# Design review: a minibinder against HslV

The target was the ATP-dependent protease subunit HslV from Leptospira biflexa serovar Patoc.

Target sequence: METIHATTILSVRKNGKIAVGGDGQVSMGNTVMKHTAKKVRRLYNGKVIAGFAGSAADAFTLFELFEKKLIEHGGSVSRAAVELAREWRMDRMLRRLEALLIVCDANESFLISGTGDVISPDDGVLAIGSGGNFALSAARALVENTDLDPKEIITKAMNITADICIYTNHNLVIEEL

Starting binder: EIDLRMEVDFAGLSPEARHRVEEAVDFFGIESEERDGRLYLRYEGPPYEDPFEVIERILAEAAAQ

The two are predicted to dock like this:
């Protein structure tokens, strides 16, 4: 089957502020299928921002499980992320799900994968999706060399990414805490 | 673009199943209207996803309980 390239997601944490942004493009092979996808969501009564790359149906399943883990662990994003990654890797049915997740609250950010990875950023920047590496590079330069806040950094880095990455458009959704 | 419609016996679902359906409706941007205990869903979007497959899975799991 042709590869689906869903949205680029970028999270930036700087000076105690956190934002997560995503573009709206979904592509299948060489064809743009959607320009207005919204892949950045609020969870846990608005206290958690989450973004995904990959299958939306799979991401929905994983977000249901993640929110259950949050409730079980009193809102601890780190505990919920570790438990989700473990269950995702170990369960035969869950292992089939194809997505990458970024989850953030006011204090912490994590990238979660189906291979058991739970990655905390050294520099406050995480990125996933087809344009992820372009977005990551631009955001790191802006974090290190400017006084811009996270939303401003995401806007600039994602627009640079959209100019380079054929799977990323300029139609951004940005959430902040 | 595809234009899909579904009816759900919403009053007949447990509170947990209703919540899961509502979360999916919001997640996928499905248009919804509740009338007389039934939920009428409409999705207009690209054919690469069928969010009603997720709704059907939720309903099937609820029926197996």

All structures and binding outcomes here were computed predictions, and none was measured.

## Helix 1 and the loop at positions 46 to 49

For the mutant with A24I and E49W, the predicted binding verdict was unfavorable, and the starting design remained the reference. Binder Ala24, in helix 1, had rested against target Phe60, while loop residue Glu49 had only grazed target Ala56 and Ala57. The mutant could not be placed reliably on the target. Either larger side chain may have crowded the interface.

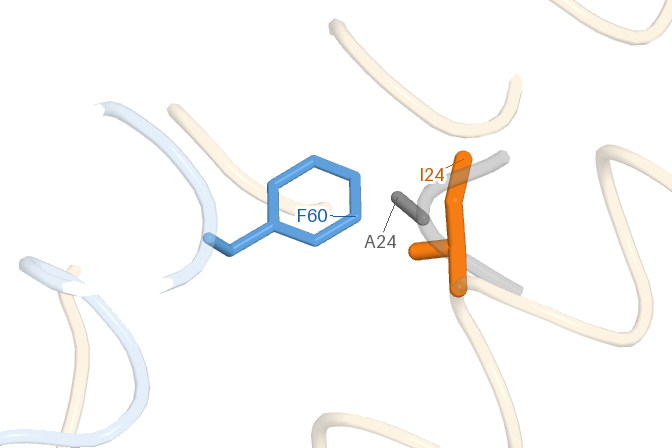
A24I beside target Phe60, with the old side chain in gray, the new one in orange and the target in blue. The close-ups each come from a single predicted structure, whose polar contacts are dashed; the text follows the consensus of the predictions, so the two can differ.

Given E23R and Y48F, predicted binding stayed about level, and the reference was kept. Binder Arg23 retained the contact with target Phe60 and removed the like-charge pairing of Glu23 with target Glu67. In the loop, Tyr48 had touched target Val26, and Phe48 also reached Ile4, Met28 and Met33. These apparent gains in chemistry brought no clear net benefit.

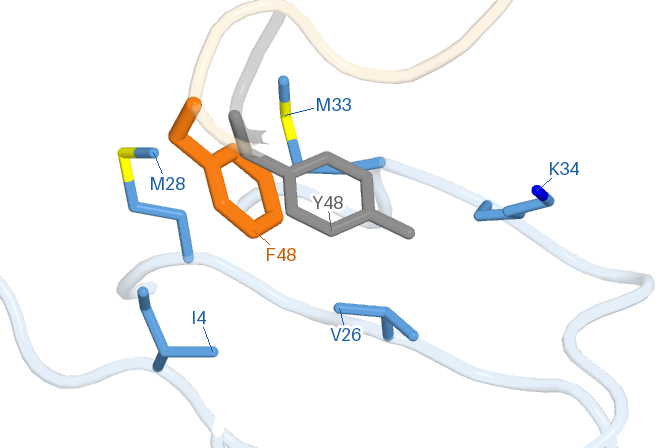
Y48F with target Ile4, Val26, Met28, Met33 and Lys34.

## The faces of helices 1 and 2

Carrying D26A, F27V and I58M, the modelled complex appeared less stable than the reference. Binder Phe27 had nestled among target Arg41, Phe52, Ala56, Ala59, Phe60 and Phe63, whereas Asp26 and Ile58 had made only marginal contact. No dependable binding mode emerged. Valine probably could not fill the space of the aromatic ring, although its effect was not isolated.

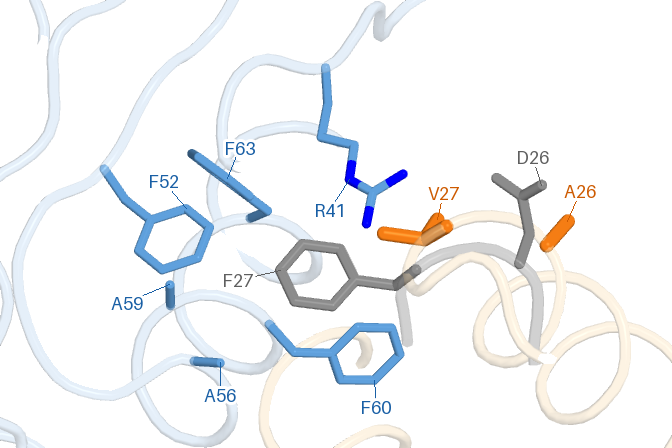
F27V and D26A laid onto the reference pose, with target Arg41, Phe52, Phe60 and Phe63.

All told, the mutant with V54G and I58Q in helix 2 was predicted to bind more weakly. Binder Val54 had covered target Ala57 and Phe60, with Ile58 at the fringe of Phe60. The mutant's placement was uncertain. Glycine removes a nonpolar side chain and tends to destabilize helices, and the polar glutamine may have loosened the packing further.

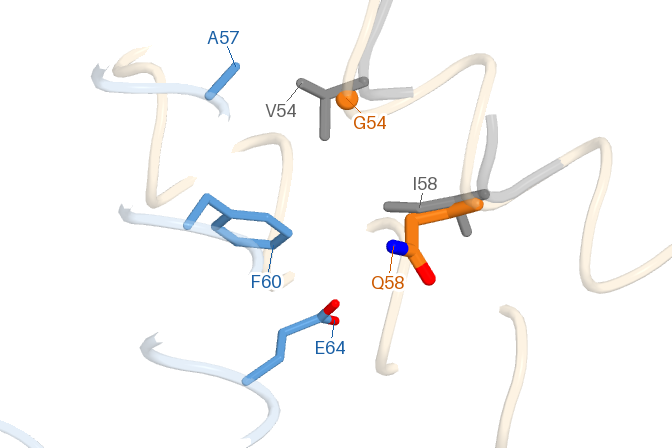
V54G and I58Q laid onto the reference pose, with target Ala57, Phe60 and Glu64.

## The loop, helix 1 and the strands

For the loop substitutions P46D and Y48E, the predicted verdict was strongly favorable, and this mutant became the reference. Binder Pro46 and Tyr48 had contacted target Lys34 and Val26, respectively; both acidic replacements lay against target His5, and the binder shifted. Its Asp26 gained a salt bridge to target Lys38, and its Tyr43 met target His35. Binder Phe27 lost target Ala59 but formed a backbone-to-backbone hydrogen bond with Lys38. The benefit plausibly came from this broader reseating, and neither substitution could be credited alone.

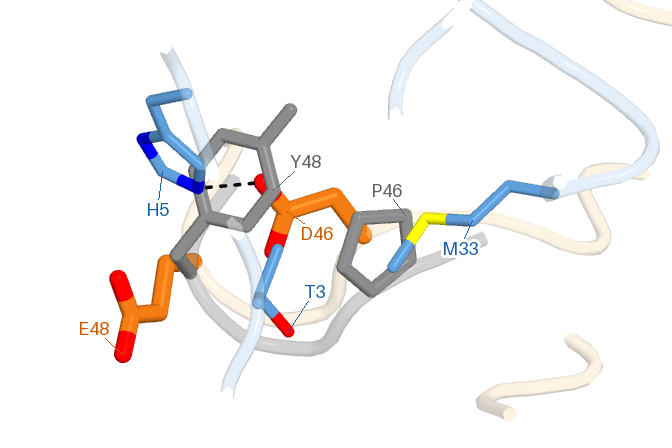
Y48E and P46D with target Thr3, His5 and Met33, the old binder laid onto the new pose.

Given F27A and E31D, predicted binding dropped sharply. Binder Glu31, in strand 2, had only brushed target His35, but Phe27 had filled the site bounded by target Ala37, Arg41, Phe52, Ala56, Phe60 and Phe63. No convincing complex was found, most likely because a methyl group left that site largely empty.

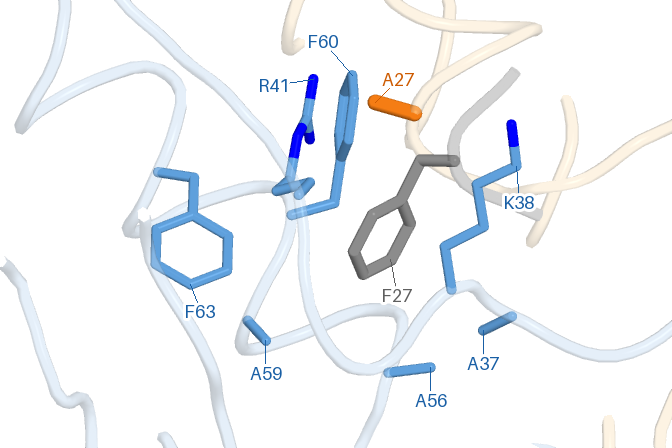
F27A laid onto the reference pose, with target Ala37, Lys38, Arg41, Phe60 and Phe63.

With E23N, S32A and Y43W, the modelled complex appeared less stable than the reference. Binder Glu23 had formed a salt bridge with target Arg41; Asn23 stayed on Phe60 but hydrogen-bonded to target Glu67 instead. The binder moved, losing its salt bridge and backbone bond to target Lys38. Its Trp43 did not keep the tyrosine's contact with target His35, and position 32 had no lasting contact before or after. Removing the charge at position 23 may have helped unseat helix 1.

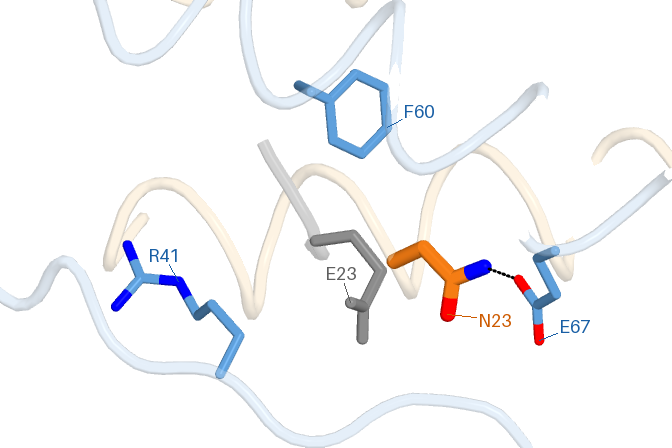
E23N with target Arg41, Phe60 and Glu67.

Overall, the D26E and F27L mutant was predicted to bind far more weakly. Binder Asp26 and Phe27 had both held target Lys38, through a salt bridge and a backbone bond, and the mutant had no well-defined position. Charge and hydrophobicity were conserved, which suggested that the length of the acid, the shape of the ring, or both mattered.

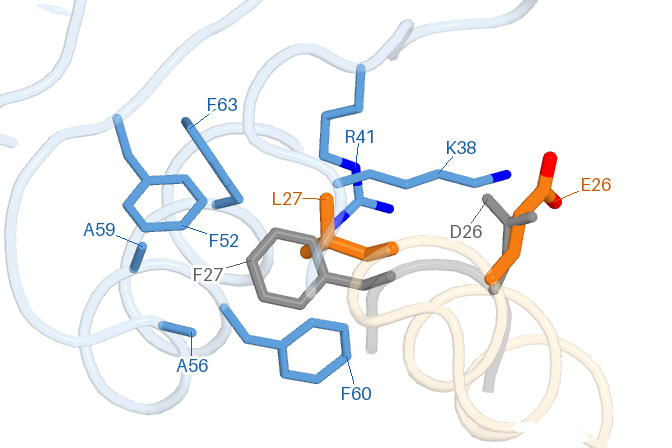
F27L and D26E laid onto the reference pose, with target Lys38, Arg41, Phe52, Phe60 and Phe63.

For E48W and E49K, the computed verdict was strongly unfavorable. Binder Glu48 had lain against target His5, and Glu49 against target Ala56. The mutant could not be positioned with confidence. Exchanging two acids for a bulky ring and a positive charge may have undone the loop's new seating.

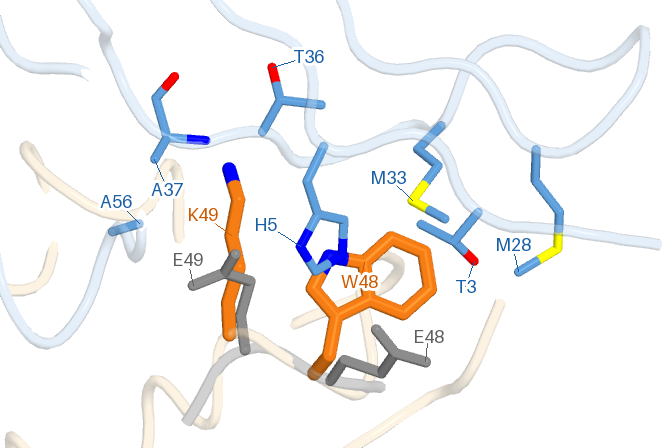
E48W and E49K laid onto the reference pose, with target His5, Met28, Met33 and Ala56.

## The N-terminus, strand 3 and helix 1

Given E1S, R42N and Y43W, predicted binding rose, and all three substitutions entered the reference. Binder Glu1 had skimmed target Met28 and Lys34, whereas Ser1 settled against Met33. In strand 3, position 42 stayed at the edge of target His35, and Trp43 took over the tyrosine's packing on that histidine. Binder Glu44 lost a salt bridge to target Lys34, and Glu49 left target Ala56. The contacts did not clearly explain the gain, and Y43W had also appeared in a losing combination.

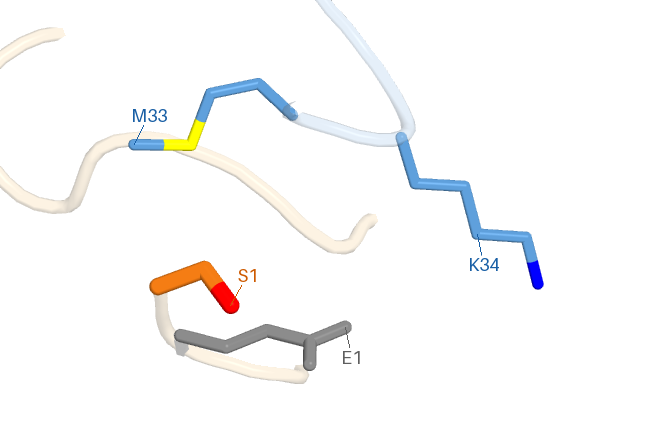
E1S with target Met33 and Lys34.

Carrying D26Y and E48Y, the modelled complex appeared far less stable than the reference. Binder Tyr48 reached target Val26 and Met28, where Glu48 had by then lacked a steady partner. Tyr26, however, gave up the aspartate's salt bridge to target Lys38 and found no replacement. As the binder shifted, its Phe27 lost target Ala37 and the Lys38 backbone bond, and its Trp43 left target His35. The new loop packing apparently could not offset these losses.

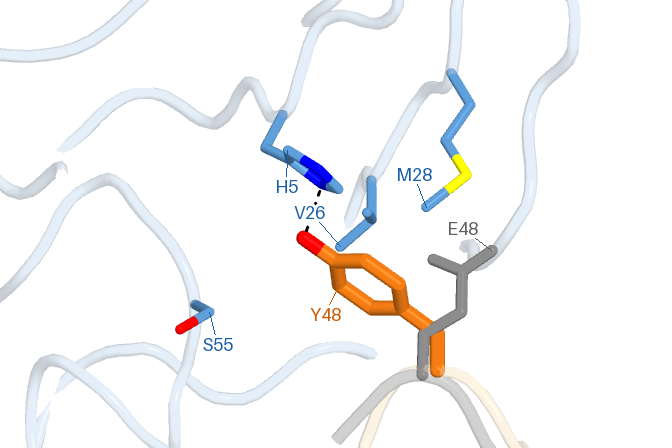
E48Y with target His5, Val26, Met28 and Ser55, the old binder laid onto the new pose.

All told, the A24L and W43Y mutant was expected to bind far more weakly. Binder Ala24 had touched target Phe60 and Trp43 had touched target His35, but no reliable arrangement was found for their replacements. Earlier references had accommodated Tyr43, so crowding by Leu24 was the likelier cause.

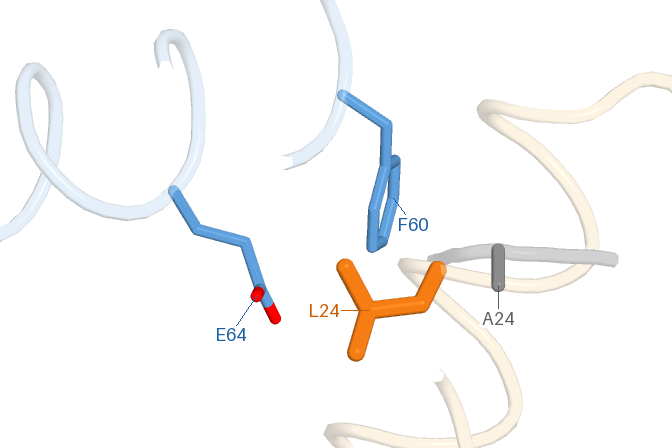
A24L laid onto the reference pose, with target Phe60 and Glu64.

For A24Y and W43L, the predicted verdict was strongly unfavorable. The same contacts with target Phe60 and His35 were at stake, and the binding mode was again unresolved. Isoleucine, leucine and tyrosine at binder position 24 had all fared poorly, consistent with a tight space, though each came with another substitution.

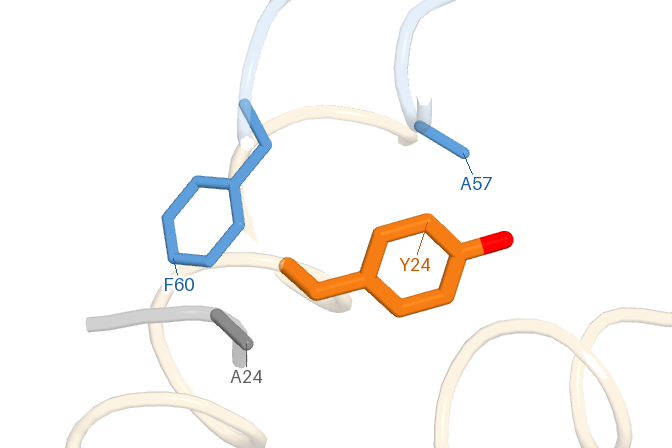
A24Y with target Ala57 and Phe60.

## Strand 3 and the two helices

Given N42R and E53P, predicted binding rose, and the mutant became the reference. Binder Asn42 had hardly reached target His35; the restored arginine sat near target Lys34, a like charge. Position 53 in helix 2 made no steady target contact in either form. Binder Trp43 gained a hydrogen bond to the backbone of target His35, while Glu44 lost its backbone-to-backbone bond there and its packing against Lys34. Proline may have helped by stiffening the local backbone, but the contacts left the cause open.

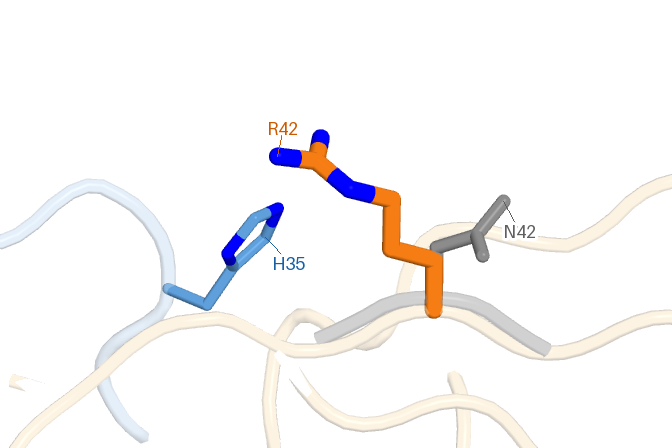
N42R with target His35.

With D26K and E44H, the modelled complex appeared far less stable than the reference. Binder Asp26 had paired with target Lys38, and Glu44 had still made a backbone hydrogen bond to target His35. No trustworthy placement resulted. Lys26 would have set a positive charge against Lys38, a plausible cause, though His44 may have contributed.

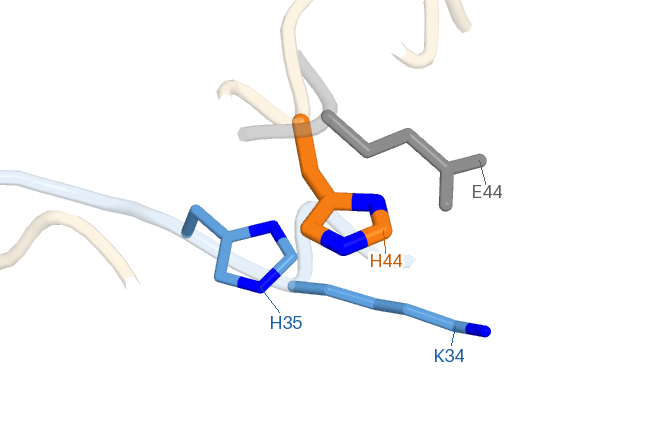
E44H laid onto the reference pose, with target Lys34 and His35.

Overall, the E23V and G45M mutant was predicted to bind far more weakly. Binder Val23 lost the glutamate's salt bridge to target Arg41 and most of its contact with Phe60. Met45, like the glycine before it in strand 3, found no steady partner. The binder shifted, bringing its loop onto target Met28 and Met33 but breaking its bonds to Lys38 and the bond from Trp43 to target His35. As with E23N, losing the acid may have displaced helix 1; losing glycine's flexibility could also have mattered.

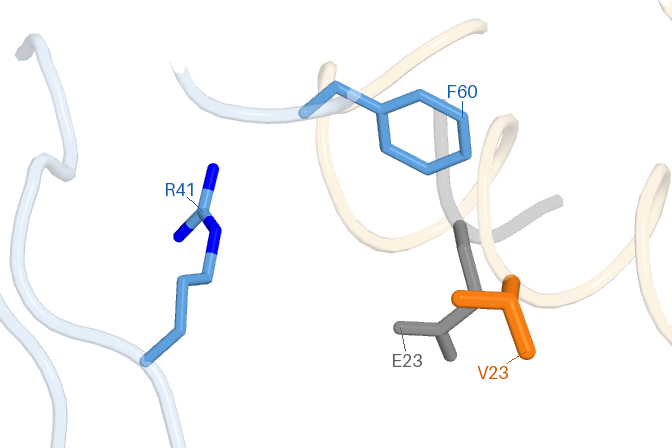
E23V with target Arg41 and Phe60.

## What HslV wants from a binder

The best design carried E1S, Y43W, P46D, Y48E and E53P. Its predicted binding was far better than that of the start, and its interface was modelled with confidence.

Final binder: SIDLRMEVDFAGLSPEARHRVEEAVDFFGIESEERDGRLYLRWEGDPEEDPFPVIERILAEAAAQ

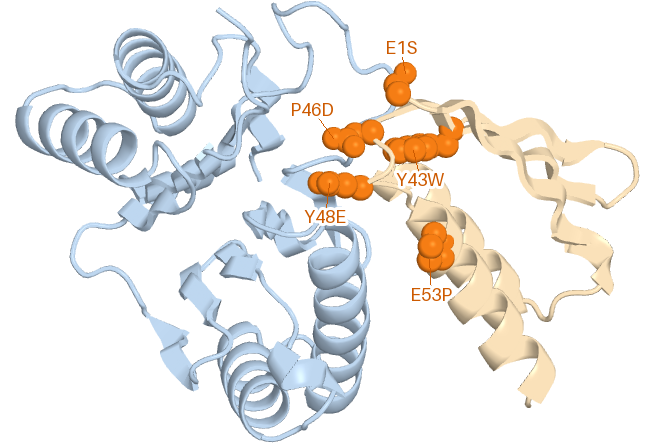
The whole final complex, with the target in pale blue, the binder in pale orange and side chains that differ from the start as orange spheres.

The predictions favored a close nonpolar fit around target Phe60. On the binder, that meant phenylalanine at 27 reaching target Phe52 and Phe63, a small alanine at 24, and hydrophobic support from Phe28 and Val54. They also favored acids at 23 and 26, with binder glutamate facing target Arg41 and aspartate facing target Lys38. Binder Arg20 and Arg57 added polar links to target Glu64 and Thr61, though, like Phe28, they were never varied.

Beyond the helices, the favored design held target His35 with binder Glu31, Trp43 and Glu44. Its acidic pair at 46 and 48 had brought the largest predicted gain, although neither ended up as a steady contact. Ser1, Trp43 and Pro53 were supported only in combinations.

The predictions disfavored mutants that enlarged position 24, replaced the ring at 27, removed the acids at 23 or 26, put glycine at 54, or combined bulk and positive charge at 48 and 49. Extra loop contacts did not compensate when helix 1 lost its hold on target Lys38.